The binder covers a surface of an ACT domain-containing protein from a Phycisphaerae bacterium, made up of exposed strand edges and the helices and loops beside them.

Target sequence: MAEIRQHIVAEVHDEAGKLSELTDRIKFAGVNIQAMCGWSEKGRGHVMFLTDDNDKAVEAIGPVVDNVRTEEVVCVMVPNRPGALSEVAHKVGDIGIFIKAIYAGPDDETEAMIILSTDNNARAVAEIA

Starting minibinder, 63 residues: MSRMPKLLYPDKGTSFAILFDGDDAYVASERDGEQYARRFPREELMEILERTSKSGLEDVVKS

Computed backbone of the complex, before any changes:
Amino acid sequence: MAEIRQHIVAEVHDEAGKLSELTDRIKFAGVNIQAMCGWSEKGRGHVMFLTDDNDKAVEAIGPVVDNVRTEEVVCVMVPNRPGALSEVAHKVGDIGIFIKAIYAGPDDETEAMIILSTDNNARAVAEIA
Amino acid sequence: MSRMPKLLYPDKGTSFAILFDGDDAYVASERDGEQYARRFPREELMEILERTSKSGLEDVVKS
Repeated sequence: MAEIRQHIVAEVHDEAGKLSELTDRIKFAGVNIQAMCGWSEKGRGHVMFLTDDNDKAVEAIGPVVDNVRTEEVVCVMVPNRPGALSEVAHKVGDIGIFIKAIYAGPDDETEAMIILSTDNNARAVAEIA
Repeated sequence: MSRMPKLLYPDKGTSFAILFDGDDAYVASERDGEQYARRFPREELMEILERTSKSGLEDVVKS
């Protein structure tokens, strides 16, 4: 089903080795990264990721990022078959909610956790459920 | 362009990411250690998702 969770958003100077440093610090803190993605813009790196202990992850990377915070996201389990992701995205989009990002979390070949960042996550969760 | 997502996934589990920016969608996926990224019009990506599974999306991004 769908639920609200927290994921981490960080901004870093986009330089060689920075992303490996982030993941190394989180790993050494004993925290599992469940999903992670990012992008670069004008020498700045932006990352977003889901962990099993966000407080520890934020603490571990705080010294080496320019900004870090947690934000609410929608996590939903979808079957690994044609149309399943689209059904969720259309439920949200059809009621006028803007989807900012979608990324994949853990899966087990039959289902995947999908993470949605939207402009109204509470309403999105209600529509998906 | 600079808005292309990158999968920063150290272990496994994350096979794709999509960033929406207005009428554009930027998609990244990974298979066997190789990463691919592609831009789509938002509406075109939504149509692709209607007929594609999670694993099928990886193939679409590669093309």

At the start, the binder's first strand pairs with the target backbone from K100 to A104. Its N-terminal loop runs along target M36 to G38, and its first helix lies against target L85, S86 and H90. All structures and outcomes here are computed, with each swap judged from a predicted interface and nothing measured. Each trial modifies the incumbent, the best design so far.

## Trial 1: F20->H + K54->R

Taken together, F20->H + K54->R appears binding-neutral in the prediction. Histidine keeps the backbone hydrogen bond to target K100 and adds one to the backbone of I99, but gives up phenylalanine's packing against K100 and I102. Arginine retains lysine's salt bridge to target D107. Polar gains may offset lost packing, and the starting design stays the incumbent.

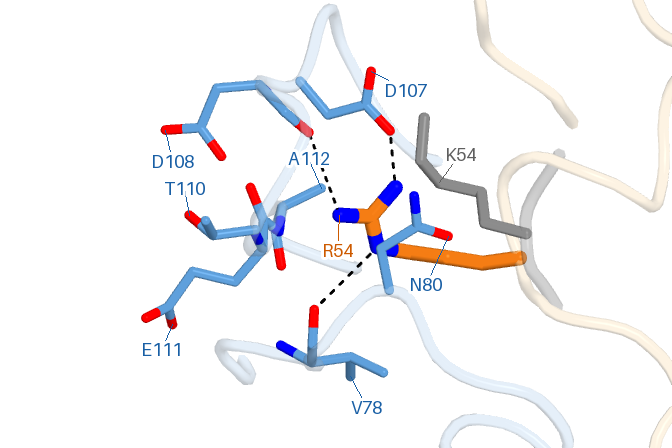
K54->R near target N80, D107 and A112, with the old side chain gray, the new one orange and target residues blue. Here and below, any dashes link polar atoms that lie close in one sampled model; the text counts only contacts that most of the models share.

## Trial 2: L8->V

Once L8->V is made, the binder is predicted to grip the target more tightly than the incumbent does. Leucine in this loop touches target L19, M36, C37 and V47 and makes a backbone hydrogen bond with M36. The shorter valine keeps only the nonpolar contacts with L19 and M36, so the contacts do not explain the gain. V8 is carried forward.

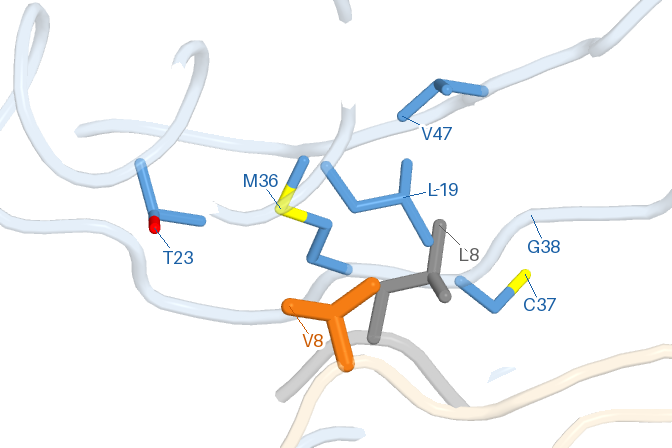
L8->V among target L19, M36, C37 and V47.

## Trial 3: L7->F

With L7->F, the complex is expected to form less readily. Leucine only grazes target M36 and C37. The phenyl ring settles against C37, but neighboring binder V8 loses its packing with M36, and binder S15 loses target G105. The larger ring may disturb how the loop sits, and the swap is dropped.

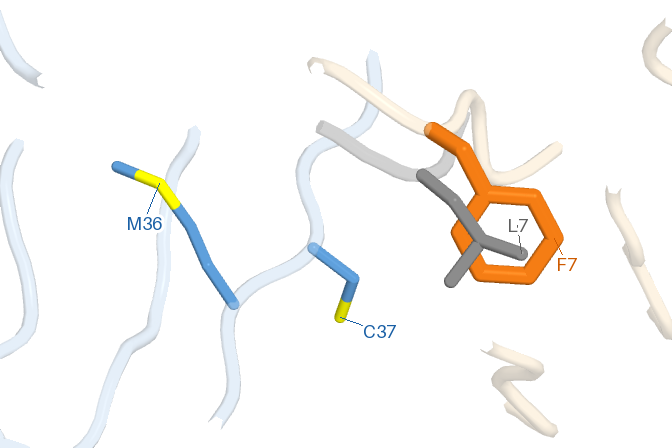
L7->F beside target M36 and C37.

## Trial 4: E50->Y

Predicted binding under E50->Y is impaired. Glutamate, in the first helix, hydrogen-bonds to target H90. Tyrosine loses that bond while keeping the backbone link to target G83, and binder S15 and K54 also lose some packing. A flexible acid plausibly suits the nearby histidine better than a bulky ring does, and E50 stays.

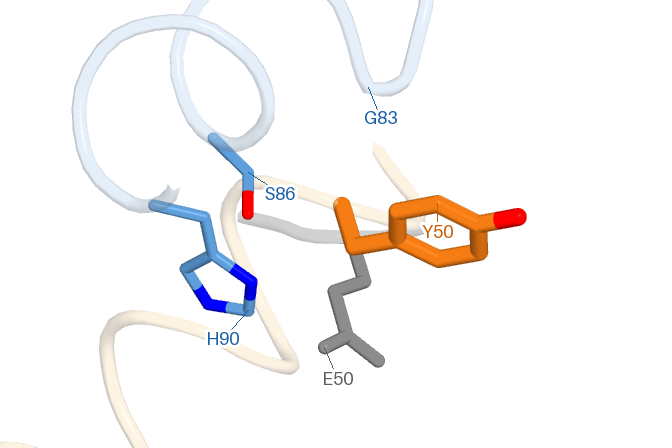
E50->Y near target G83, S86 and H90.

## Trial 5: K12->I + T14->N

Taken together, K12->I + T14->N appears to disfavor binding in the model. Isoleucine rests against target P106, which lysine only brushes. At the start of the binder strand, asparagine stays as loosely associated with target G105 to D107 as threonine is. These contacts offer no reason for the decline, and neither swap is kept.

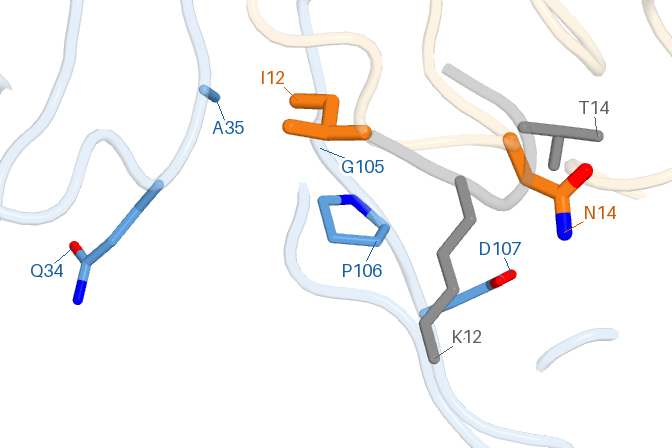
K12->I + T14->N beside target G105, P106 and D107.

## Trial 6: R3->F + K54->P

After R3->F + K54->P, the binder is expected to hold the target more tightly than the incumbent does. Phenylalanine lies against target E41, as arginine does. In the second helix, proline gives up lysine's salt bridge to target D107 and backbone hydrogen bond to N80, and nestles against N80, L85 and A112.

Its rigid, nonpolar ring may suit this partly hydrophobic spot and steady the start of the helix, though neither swap can be credited alone. Both enter the incumbent.

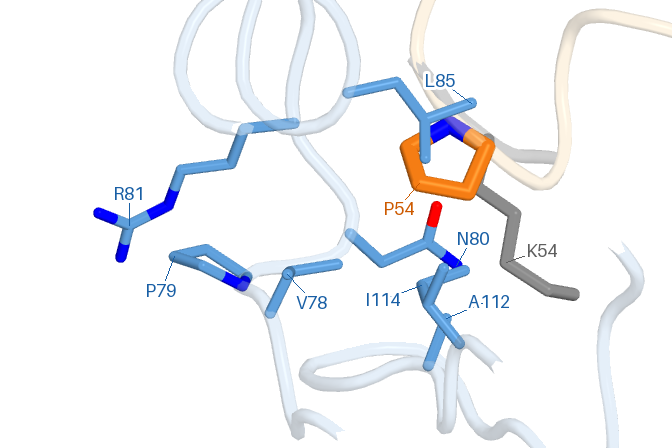
K54->P among target N80, L85 and A112.

## Trial 7: F3->R + L19->D

If the binder undergoes F3->R + L19->D, its complex is predicted to form less readily. The restored arginine makes only glancing contact with target E41, where phenylalanine sits closely. On the binder strand, aspartate loses leucine's contact with target W39 and merely skims K100. A short, charged side chain is probably a poor cover for tryptophan, but either swap could contribute, and both are discarded.

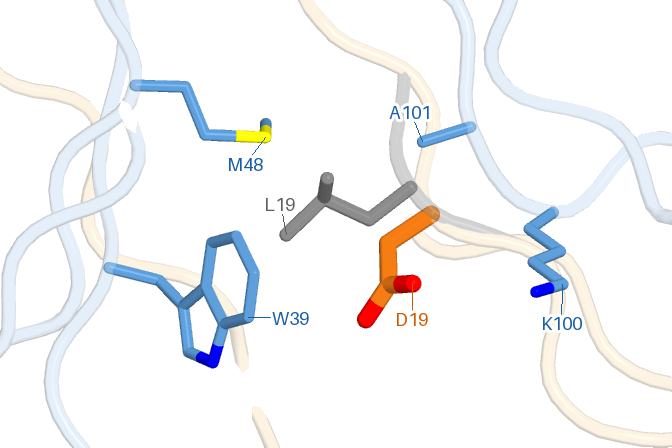
L19->D near target W39 and K100.

## Trial 8: L49->F + E50->A

Modelled binding under L49->F + E50->A is severely impaired. Phenylalanine keeps leucine's contacts with target L85 and S86 and reaches A89 and I102 as well. Both positions retain their backbone bonds to target G83, but binder M46 loses contact with H90. The ring may wedge the helix out of place, or removing the glutamate may be costly. The incumbent stands.

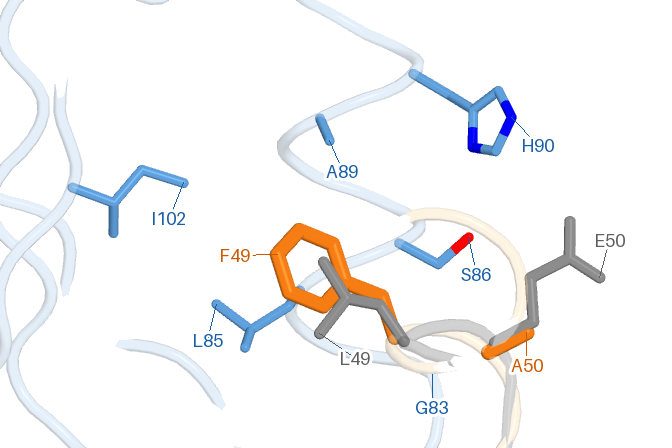
L49->F + E50->A facing target L85, S86, A89, H90 and I102.

## Trial 9: S15->G + M46->I

As a pair, S15->G + M46->I appears to leave predicted binding about unchanged. Like serine, glycine has little contact with target A104. In the first helix, isoleucine keeps methionine's contact with target H90 but loses A89.

Elsewhere, binder D11 gains a salt bridge to target K27, and binder L7 and Y9 gain packing, while binder F16 and P54 lose some. These shifts may cancel, and the pair is not adopted.

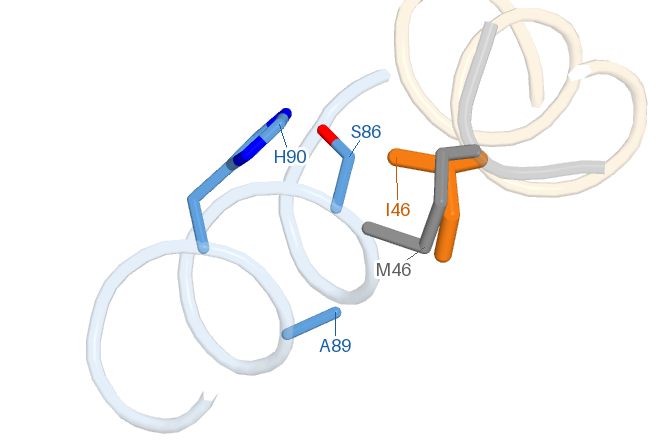
M46->I beside target S86, A89 and H90.

## Trial 10: L57->M

Once L57->M is made, the binder is predicted to grip about as tightly as the incumbent does. From the second helix, the longer methionine reaches target L85, which leucine scarcely meets. Binder T52 gains a backbone bond to target G83, while binder F16 loses its contact with I102. Either nonpolar residue seems acceptable here, and L57 remains.

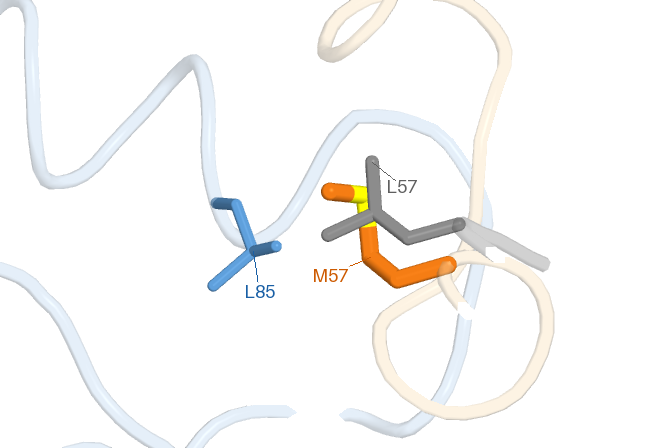
L57->M next to target L85.

## Trial 11: F16->V + E50->Q

With F16->V + E50->Q, the complex is expected to form far less readily. The model finds no reliable placement for the binder, so new contacts cannot be read. In the incumbent, F16 fills a hydrophobic patch of target L85, I102, A104 and I114. Valine is probably too small for that role, although glutamine also removes the charge at binder position 50. Neither swap is kept.

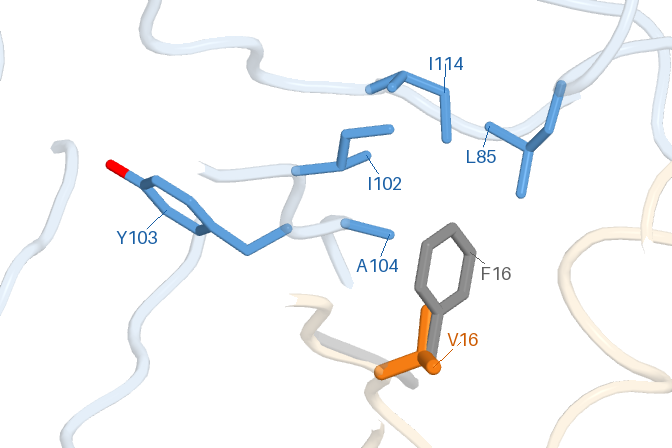
F16->V at target L85, I102, A104 and I114.

## Trial 12: V8->L + E58->Y

Predicted binding under V8->L + E58->Y is improved. Leucine makes the contacts that valine has in this incumbent, touching target L19, M36 and C37 and bonding to the M36 backbone. Neither glutamate nor tyrosine at binder position 58 has a lasting target contact. Farther away, binder T14 gains a backbone bond to target D107 and binder S15 settles against G105 and P106, while binder P54 loses A112.

The benefit may be indirect, through better seating of the strand. Both swaps are carried forward. Since valine is favored in trial 2, the preference at position 8 may depend on the surrounding sequence, or tyrosine may supply this gain.

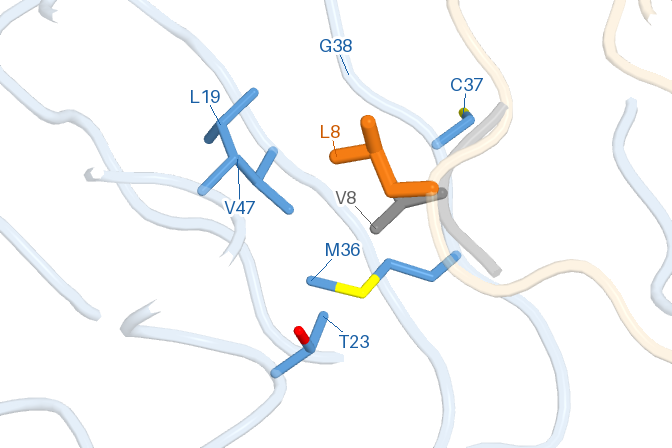
V8->L among target L19, M36, C37 and V47.

## Trial 13: L19->E

Taken on its own, L19->E appears to strongly disfavor binding in the prediction. Glutamate still lies against target W39 and even hydrogen-bonds to it. However, binder L8 loses its backbone bond to target M36, and binder F16 and F20 lose packing with Y103 and K100, respectively. Together with trial 7, this suggests that an acid is poorly tolerated where leucine covers the tryptophan, perhaps because burying charge is costly. Leucine stays.

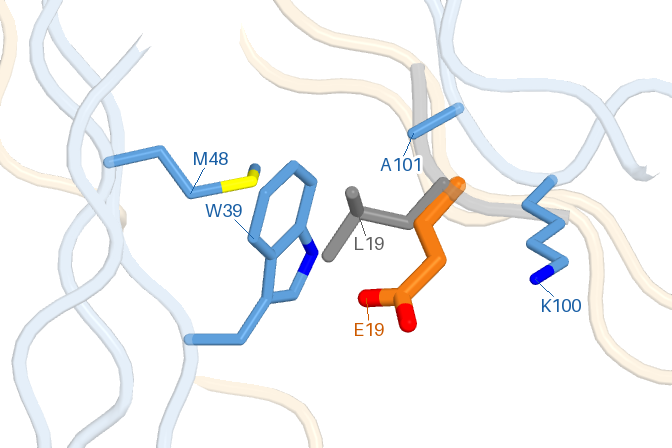
L19->E near target W39, M48 and K100.

## Trial 14: L7->V + S53->I

After L7->V + S53->I, the binder is expected to hold the target more loosely than the incumbent does. Valine, like leucine, only brushes target M36 and C37. Isoleucine adds target N80 to serine's contacts with R81 and P82, but adjacent binder T52 loses its backbone bond to G83, and binder F16 and F20 lose some packing. A branched side chain may strain this turn between the helices, though the valine could also matter. Both are dropped.

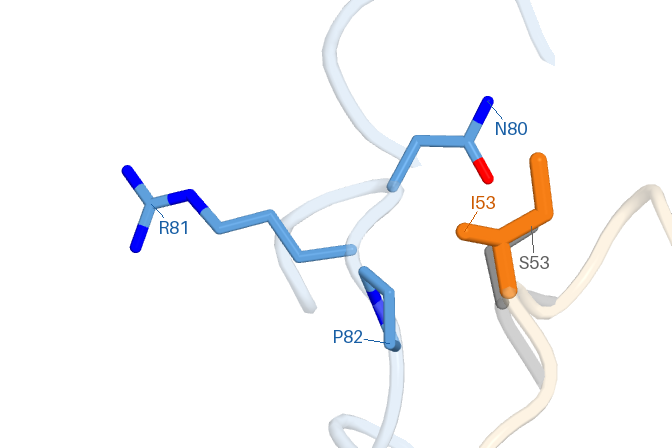
S53->I against target N80, R81 and P82.

## Trial 15: A17->G + I18->L

If the binder undergoes A17->G + I18->L, its complex is predicted to form less readily. Glycine removes the methyl group that rests on target C37, while leucine preserves isoleucine's packing and backbone bond with target I102. Binder L8, Y9 and F20 also lose contacts. Each new residue favors a strand less than the one it replaces, so this central segment may loosen. The incumbent is unchanged.

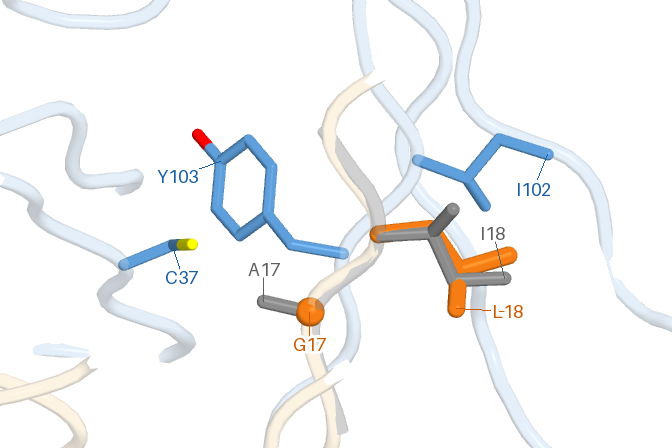
A17->G + I18->L beside target C37, I102 and Y103.

## Trial 16: S55->V

Modelled binding under S55->V is preserved. Near the start of the second helix, valine keeps the backbone hydrogen bond to target N80 and replaces serine's side-chain bond with packing. Binder M1 also picks up contacts with target L19, G38 and W39. The serine hydroxyl seems dispensable, but with no clear gain S55 stays.

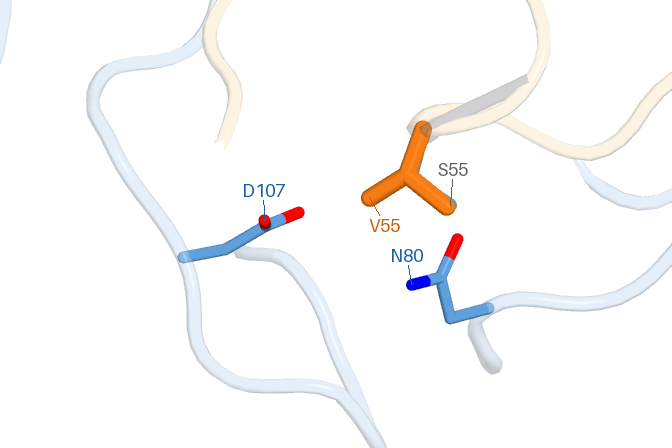
S55->V near target N80 and D107.

## Trial 17: M4->I + E50->H

Taken together, M4->I + E50->H appears to disfavor binding heavily, and the model cannot place the binder with confidence. In the incumbent, M4 only skims target G38 and W39, and E50 lies loosely by target P82, G83, S86 and H90. Such light contacts do not explain so large a loss. Every variant lacking E50 fares worse, but only the tyrosine swap tests that position alone. The pair is rejected.

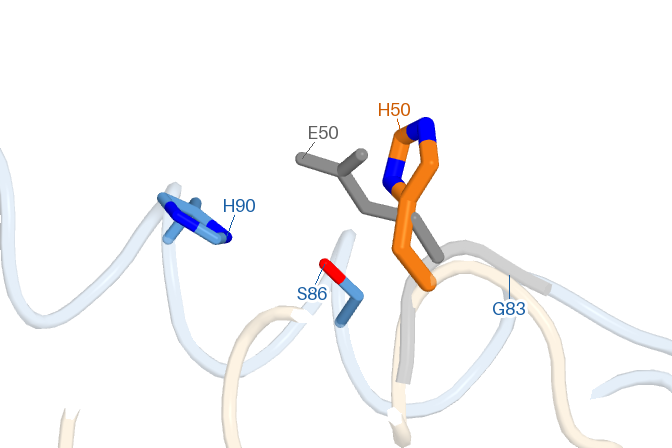
E50->H near target G83, S86 and H90.

## What this target wants

The best design comes from trial 12 and carries R3->F + K54->P + E58->Y, with position 8 back at leucine. Its modelled interface is confident, and its predicted binding is far better than that of the start.

Final sequence: MSFMPKLLYPDKGTSFAILFDGDDAYVASERDGEQYARRFPREELMEILERTSPSGLYDVVKS

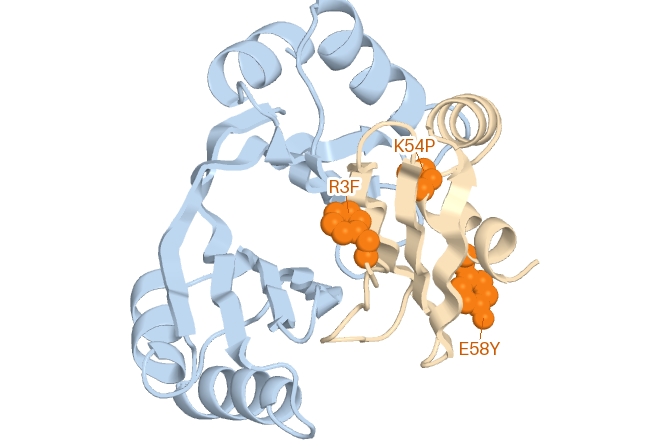
The whole final complex, with the target pale blue, the binder pale orange and side chains that differ from the start as orange spheres.

The predictions favor a binder strand whose positions 16, 18 and 20 pair with the backbone of target A104, I102 and K100. The preferred side chains are a large aromatic at 16 for the patch around target L85, alanine at 17 against C37, isoleucine at 18 and leucine at 19 over W39. Binder position 8 accepts leucine or valine against target L19 and M36.

Along the helices, the predictions favor binder L49 against target L85 and S86, glutamate at 50, a small residue at 53 and proline at 54 beside target N80 and L85. Binder F3, which ends up against target W39, and Y58 accompany improvements, but like P54 neither is tested alone. Binder positions 55 and 57 tolerate the nonpolar swaps tried.

The predictions argue against an acid at binder position 19, an aromatic ring at 7 and replacing E50. On evidence from paired swaps only, they also discourage shrinking F16 or A17 and enlarging L49 or S53. An added local contact often comes with losses elsewhere, so the favored designs keep the strand and both flanking regions seated together.